The target is a DinB family protein from Streptomyces aurantiacus.

Target sequence: MPTWSGHSGPGRVPDAARHGRVHPLIAHPRSIRGGRNARSTLALKCAGLDDTQARRTAVVPSSMTMIGLGQHLAEIERNWFSRVFAGEDVALLFGDHGGFGFTLDPDRTLQEALATWQTEVERSRELIADAPLDAPGRLSQENATVLGKDSEFLRWILLHMIEEYARHNGHADLIREAVDGVTGA

Starting binder, a nanobody numbered sequentially along its chain: QVQLQESGGGLVQPGGSLRLSCAASGRTFKYFRMGWFRQAPGKGREFVASISGDGGTTDYTDSVKGRFTISRDNAKNTMYLQMNNLKPEDTATYYCARIKPYRRTLTEEAVSHWGQGTQVTVSS

Predicted complex (target, then binder):
């Protein structure tokens, strides 16, 4: 199997990793900036689910749901690109009591959650499109105090986003399998 | 490519009002902080006002606070500067600007794209 089709990013998957093709500390700048494969994986894991399935807490004892992951990643996008990088004083997408996206509004559909997430992804991409990787963001004084830093370089933010998506796509894989038996990417 | 086009400049007496408009091309206007800069004869361009992409946060240079109001209409891809109680020292060429998200200082270096400018002259 020269390509790992089960995870949607085969050139960067176990066969590639076991041959030492990519050193973890040497990332191509465009790969870091884009984050494209990780975002596409989330959308694929949501495809074909109805709202009942998407609201199910399928991996006991976790309370995570597929809708909640989508909303959570929308908040993560907004936090790191709009708030931390661009310095915008924007409100939380799902309110102060929204569990950073994990608390579900009874009426929210999977389609609505994904649309919100996709809007934040588009905003993130446009905000950084022309920024150098060593751009030191406009971290607010409040956030600088919380994080113990004056700013975050775009490179670090992008690496952190890769980590966030890798972690949560793993959660999405398990939730999807538990919900309807679909495995792989 | 983003293109920015100002309008609404003119000659006005002290105490008068003008409203500047900036029309932006493309679908990404709503994502970016926008601003107005001005340049008096013989001087550099100075920051006047800025507004966040969603319109929720505004900033003004001290000399215009209380007299100028920046706003935007993302459905129309347009930003505005309402200028009231104009003074002779407000005389300048006014530039619409798209502001880089990662610059802390609101100087010319923070601007990614400039409009062509519109003249505002305040004189009796």
């Amino acid at each position: 199997m020269p390509t790992w089709s089960g995870h949607s990013g085969p050139g960067r998957v176990p066969d590639a990793a076991r041959h030492g093709r990519v050193h973890p500390l040497i990332a191509h700048p465009r790969s870091i900036r884009g984050g494209r494969n990780a975002r596409s994986t989330l959308a694929l894991k949501c495809a074909g689910l109805d709202d009942t399935q998407a609201r199910r807490t399928a991996v006991v004892p976790s309370s995570m749901t597929m809708i909640g992951l989508g909303q959570h990643l929308a908040e993560i996008e907004r936090n790191w690109f709009s708030r931390v990088f661009a310095g915008e004083d924007v409100a939380l997408l799902f309110g102060d009591h929204g569990g950073f996206g994990f608390t579900l509004d009874p009426d929210r559909t999977l389609q609505e959650a994904l649309a919100t997430w996709q809007t934040e992804v588009e905003r993130s991409r446009e905000l950084i499109a022309d920024a150098p990787l060593d751009a030191p963001g406009r971290l607010s004084q409040e956030n600088a105090t919380v994080l113990g830093k004056d700013s975050e370089f775009l490179r670090w933010i992008l690496l952190h986003m890769i980590e966030e998506y890798a972690r949560h796509n793993g959660h999405a894989d398990l939730i999807r399998e538990a919900v309807d038996g679909v495995t792989g990417a | 490519q983003v293109q920015l086009q100002e309008s609404g400049g003119g000659l006005v007496q002290p105490g008068g009002s003008l409203r500047l408009s900036c029309a932006a091309s493309g679908r990404t206007f709503k994502y970016f902080r926008m601003g107005w800069f001005r340049q008096a004869p013989g001087k550099g361009r100075e920051f006047v006002a800025s507004i966040s992409g969603d319109g929720g946060t505004t900033d003004y240079t001290d000399s215009v606070k209380g007299r100028f109001t920046i706003s935007r209409d993302n459905a129309k891809n347009t930003m505005y500067l309402q200028m009231n109680n104009l003074k002779p020292e407000d005389t300048a060429t006014y530039y619409c600007a798209r502001i880089k998200p990662y610059r802390r200082t609101l100087t010319e270096e923070a601007v990614s794209h400039w409009g062509q400018g519109t003249q505002v002259t305040v004189s009796s």

All structures and outcomes here are computed, with each verdict resting on a prediction of the complex and none on an experiment.

If T57S+T105I is applied to the starting binder, predicted binding stays about level. Binder T57, in CDR2, only grazes the target's loop residue D89, and serine, which keeps the hydroxyl but lacks the methyl group, makes no consistent contact. Position 105, in CDR3, has no stable contact as either threonine or isoleucine. Both positions seem peripheral, and neither mutation is kept.

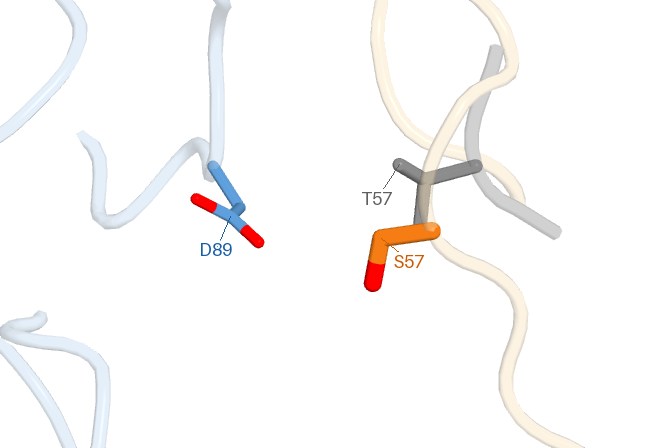
T57S is shown beside target D89, with the old side chain in gray, the new one in orange and target residues in blue, as in all the close-ups. Only one of the repeated predictions is pictured each time, with dashes for its possible hydrogen bonds; only those that persist from model to model count as bonds in the text.

With Y31K+R33K in place, the binder is predicted to fall far short of the starting design. In CDR1, Y31 hydrogen-bonds to target E122 and lies against E122, R123 and E126 on a helix, while R33 forms a salt bridge with target E88 and sits near the like-charged R138. The variant cannot be placed reliably on the target. Lysine has neither tyrosine's flat ring nor arginine's broad hydrogen-bonding group, so either loss could matter, and this trial does not separate them.

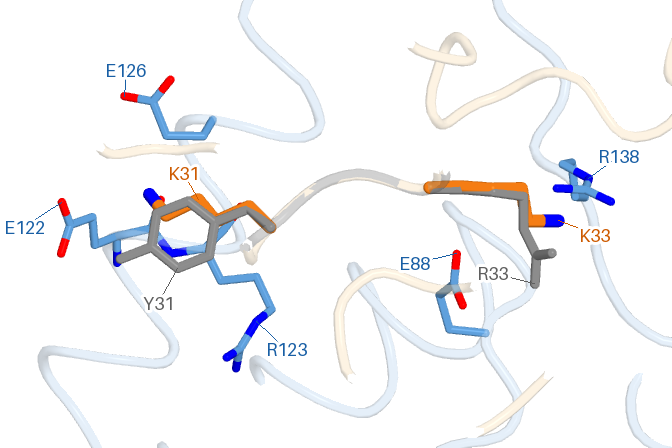
Y31K+R33K is shown with target E88, E122, R123, E126 and R138, the variant laid onto the earlier design's pose.

With R33P in place, the target is engaged far worse in the prediction than by the starting design. Proline cannot form the salt bridge with target E88, and no dependable binding arrangement emerges. Removing the positive charge near target R138 evidently does not compensate. Proline also restricts the backbone and lacks an amide hydrogen, so the loss may reflect a disturbed CDR1 as well as the missing charge pair.

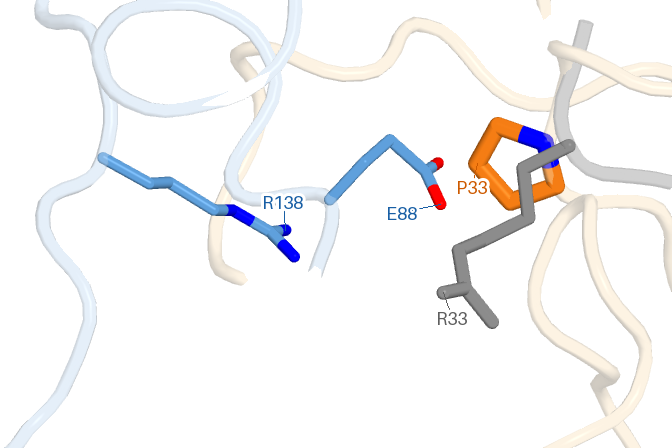
R33P is shown with target E88 and R138.

Applying T28R+R33D sends predicted binding sharply down. Binder T28 originally rests against target E126, and R33 pairs with target E88, whereas the variant's position on the target is uncertain. Arginine might seem a suitable partner for E126, but it is much bulkier than threonine, and aspartate at 33 would turn the attraction to E88 into repulsion. The effect of T28R alone is unknown. Lysine, proline and aspartate at 33 have now all appeared in much weaker predictions, which suggests that arginine itself suits this position.

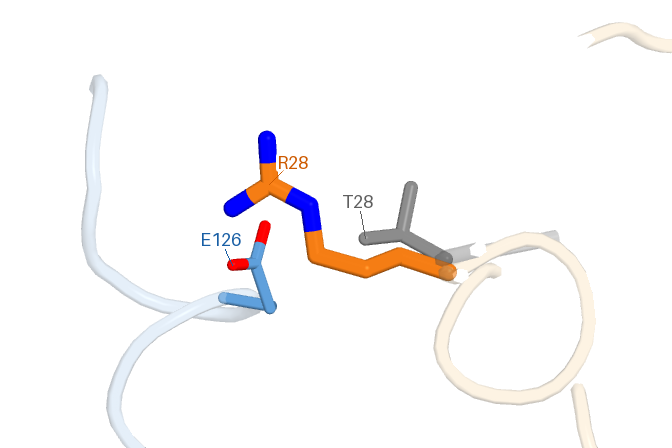
T28R is shown with target E126, the variant laid onto the earlier design's pose.

With G53K in place, the binder is predicted to underperform the starting design by a wide margin. G53, in CDR2, makes only glancing contact with target E88, and the lysine variant has no reliable placement. A positive charge beside an acidic loop is attractive in principle. However, glycine allows a close approach and backbone shapes that other residues disfavor, so the position may simply be unable to accommodate a long side chain.

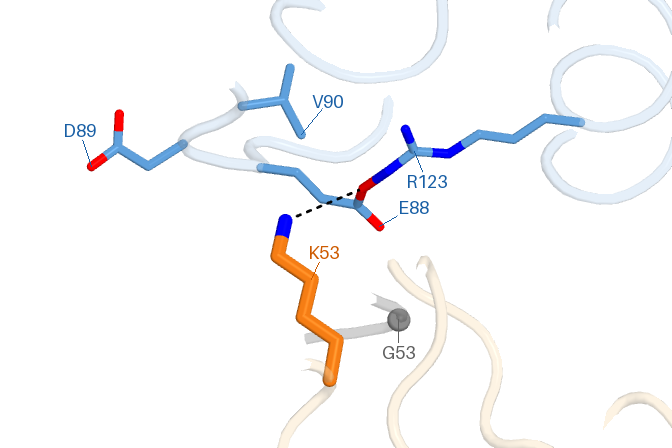
G53K is shown with target E88, D89, V90 and R123.

With R103K in place, the model has the target engaged better than by the starting design. In CDR3, R103 makes a backbone hydrogen bond to target R138, whereas K103 has no persistent contact. The charge is unchanged and an interaction is lost, so the contacts do not explain the gain. R103K is carried forward, and this variant becomes the best design so far.

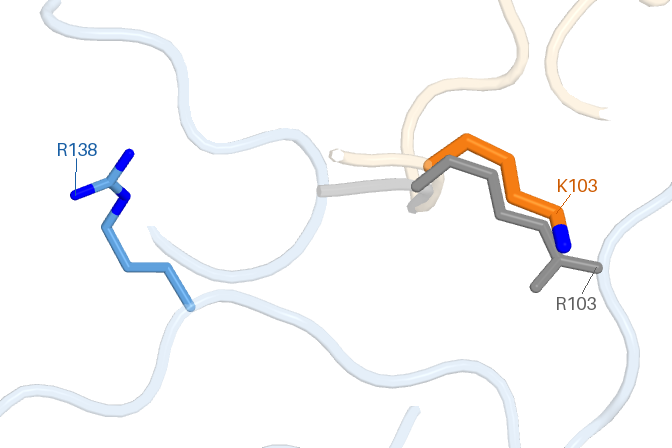
R103K is shown with target R138.

If P101Q+R104K is added to that design, predicted binding drops steeply. Binder P101 sits against target F85, A86 and L127, a nonpolar patch well suited to its compact ring, and R104 now hydrogen-bonds to the backbone of target F85. The variant yields no trustworthy model of the complex. Glutamine would bring a polar group to the patch and loosen CDR3, while lysine may not reproduce arginine's hydrogen bond. Either could account for the loss.

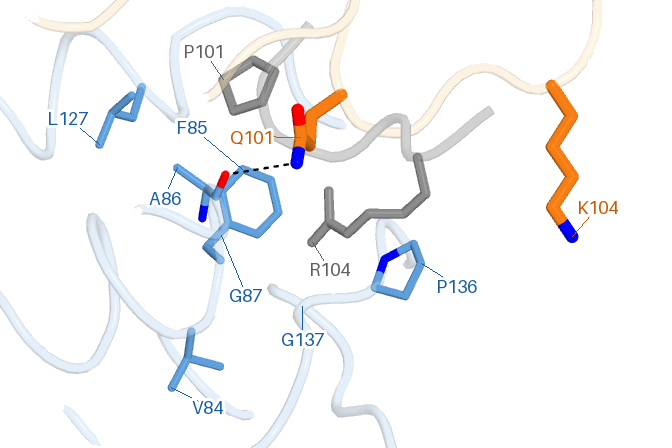
P101Q+R104K is shown with target V84, F85, A86, G87, L127, P136 and G137.

With T57S alone in place, the binder is predicted to roughly match the best design so far. As in the first trial, threonine's faint contact with target D89 disappears on changing to serine. The similar result in this second background suggests that the contact contributes little, and T57 is retained.

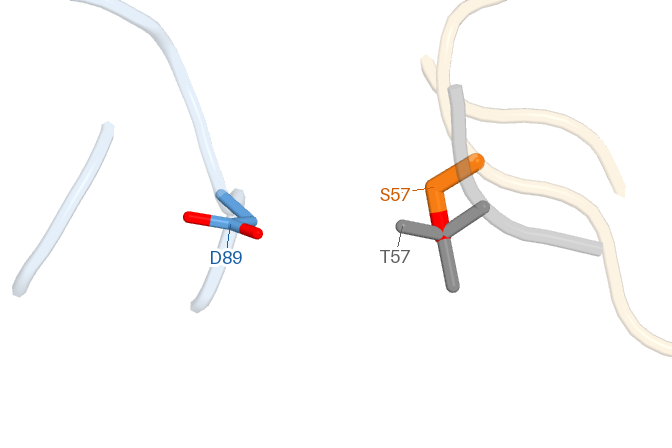
T57S is shown with target D89.

With T28L+Y31D in place, predicted engagement of the target is much poorer than for the best design so far. Binder T28 and Y31 both lie against target E126, and Y31 also reaches E122 and R123. The variant finds no well-defined position. Aspartate removes the ring and would bring a negative charge toward these glutamates, while leucine puts a larger, nonpolar group beside E126. Both are plausible liabilities, but their effects cannot be told apart here.

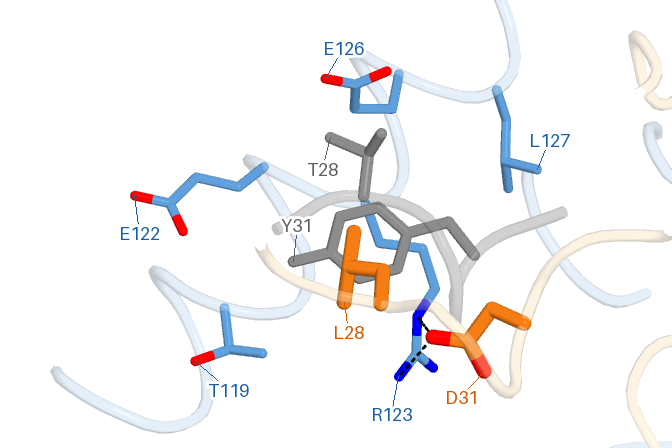
T28L+Y31D is shown with target T119, E122, R123, E126 and L127.

Applying Y31M by itself lowers predicted binding greatly. Tyrosine's hydrogen bond to target E122 and its packing along the helix give way to a complex that cannot be modelled with confidence. Methionine is sizeable and hydrophobic, but it is flexible and has no hydroxyl. Together with the lysine and aspartate variants, this suggests that the site favors a flat ring to cover the nonpolar stems of the target's charged side chains, a hydroxyl to meet E122, or both.

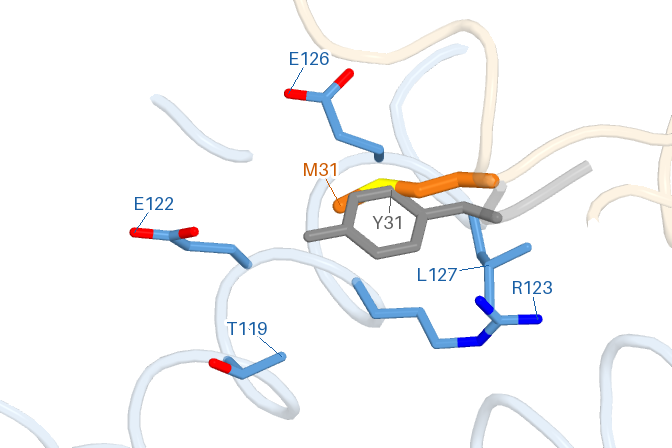
Y31M is shown with target T119, E122, R123, E126 and L127.

With R104K alone in place, the binder is predicted to do much worse than the best design so far. R104's hydrogen bond to the backbone of target F85 is lost, and K104 instead lies against target R138, while binder K103 gains a backbone hydrogen bond to R138. Positive charge alone is evidently insufficient at 104, and the broad, flat end of arginine may be what helps. Because this mutation is so costly by itself, the earlier loss with P101Q+R104K cannot be assigned to P101Q.

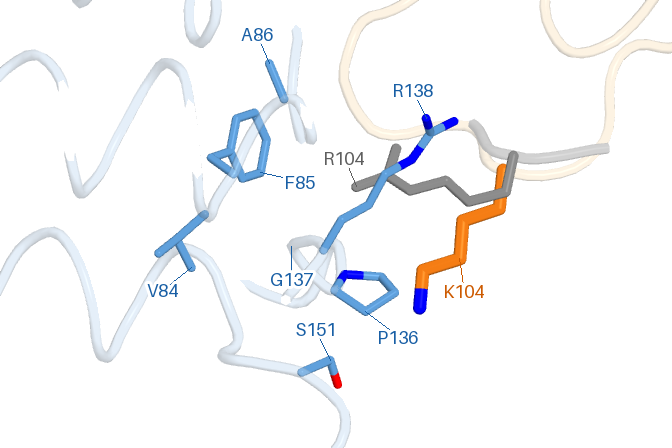
R104K is shown with target V84, F85, A86, P136, G137, R138 and S151.

With D54V+R104W in place, the target is predicted to be engaged better than by the best design so far. In CDR2, D54 holds a negative charge close to target E88, and valine removes that charge and makes a backbone hydrogen bond to E88. In CDR3, W104 gives up arginine's hydrogen bond to target F85 and spreads over target A86, G87 and R138. Relief of repulsion and broader packing are both reasonable explanations, which this trial alone cannot distinguish. Both mutations join R103K in the new best design so far.

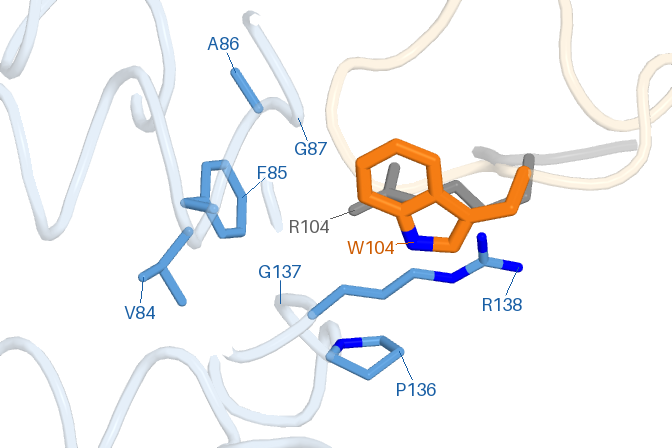
R104W is shown with target V84, F85, A86, G87, P136, G137 and R138.

If F32Y+P101E is applied to this design, predicted binding falls a long way. Binder F32 contacts target E126 and L127, and P101 covers target F85, A86 and L127, so the two meet the same nonpolar patch from different loops. The variant's placement is unreliable. A new hydroxyl and, especially, a charged glutamate could be costly to bury there, although neither mutation is tested alone.

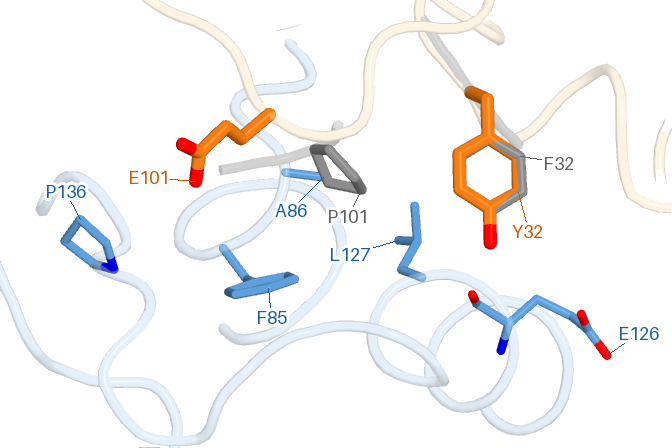
F32Y+P101E is shown with target F85, A86, E126, L127 and P136, the variant laid onto the earlier design's pose.

With the reversion V54D in place, the binder is predicted to trail the best design so far by a large margin. The backbone hydrogen bond to target E88 is lost and the negative charge returns beside it. Binder W104 gains contact with target G137, but this does not make up the difference. The trial isolates position 54 and supports the inference that an acid is unfavorable near E88, even with tryptophan at 104.

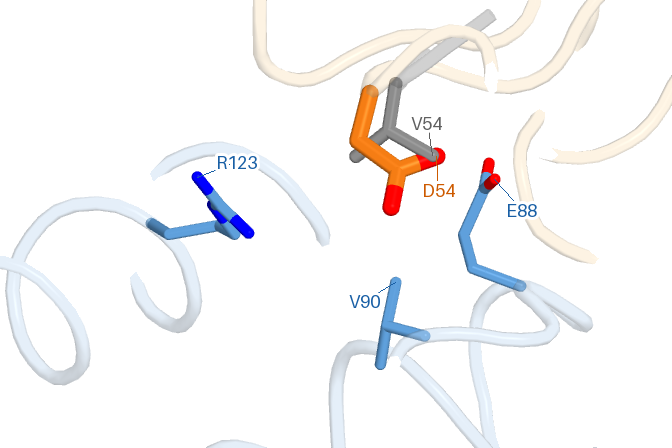
V54D is shown with target E88, V90 and R123.

With V54S+W104R in place, the target is engaged about as well in the prediction as by the best design so far. S54 only brushes target E88 and D89, in place of valine's backbone hydrogen bond. R104 lightly touches target G137, R138 and L139, in place of tryptophan's fuller packing. Neither valine nor tryptophan therefore seems essential. Since the earlier design with D54 and R104 is predicted to be weaker, the simplest reading is that removing the acid at 54 supplies much of the benefit. V54 and W104 are retained.

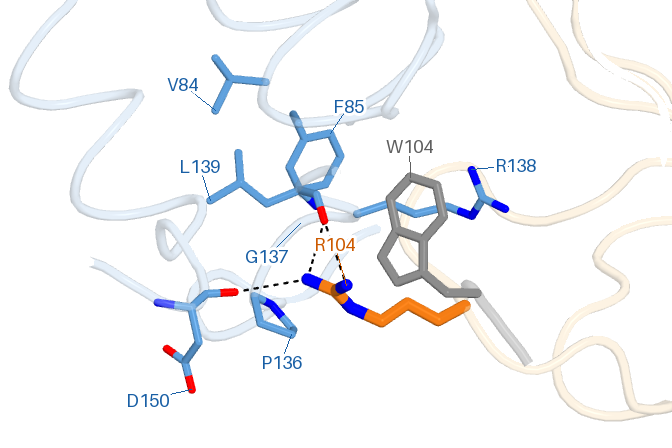
W104R is shown with target V84, F85, P136, G137, R138, L139 and D150.

The best design overall carries D54V+R103K+R104W. It is predicted to bind far better than the starting design, and its interface is modelled with moderate confidence.

Final sequence: QVQLQESGGGLVQPGGSLRLSCAASGRTFKYFRMGWFRQAPGKGREFVASISGVGGTTDYTDSVKGRFTISRDNAKNTMYLQMNNLKPEDTATYYCARIKPYKWTLTEEAVSHWGQGTQVTVSS

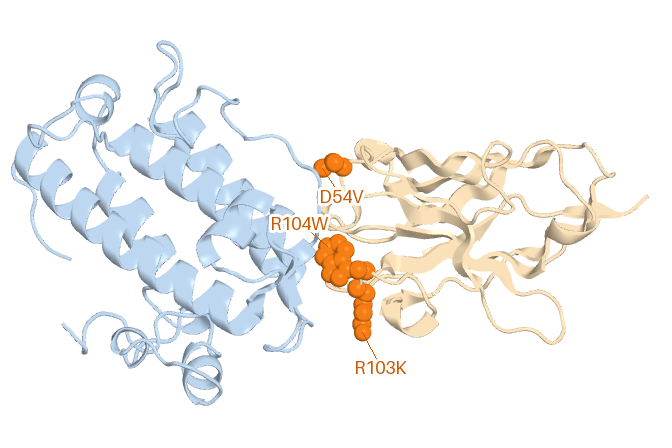
The final complex is shown with the target in pale blue, the binder in pale orange and the side chains that differ from the start as orange spheres.

Along the target's charged helix, the predictions favor keeping the binder's CDR1 intact. R27 forms a salt bridge with target E122, T28 rests on E126, and Y31 hydrogen-bonds to E122 while covering R123 and E126. Of these, tyrosine at 31 has the most direct support. On the adjoining nonpolar surface, binder F32 and P101 meet target L127, P101 also covers F85 and A86, and the untested Y102 lies against F85, A131, P132 and A135. Ring-shaped, largely nonpolar side chains appear to suit this region.

Near target E88, the predictions favor glycine at binder position 53 and an uncharged residue such as valine or serine at 54. They also favor retaining R33, although its original salt bridge is not among the final contacts. Near target R138, they favor tryptophan or arginine at 104 and, for no evident structural reason, lysine at 103. Positions 57 and 105 tolerate the substitutions tried. The predictions argue against an acid at 54, lysine at 53 or 104, proline at 33 and loss of the tyrosine at 31, and, less certainly because the mutations come in pairs, against polar or charged groups at 32 and 101.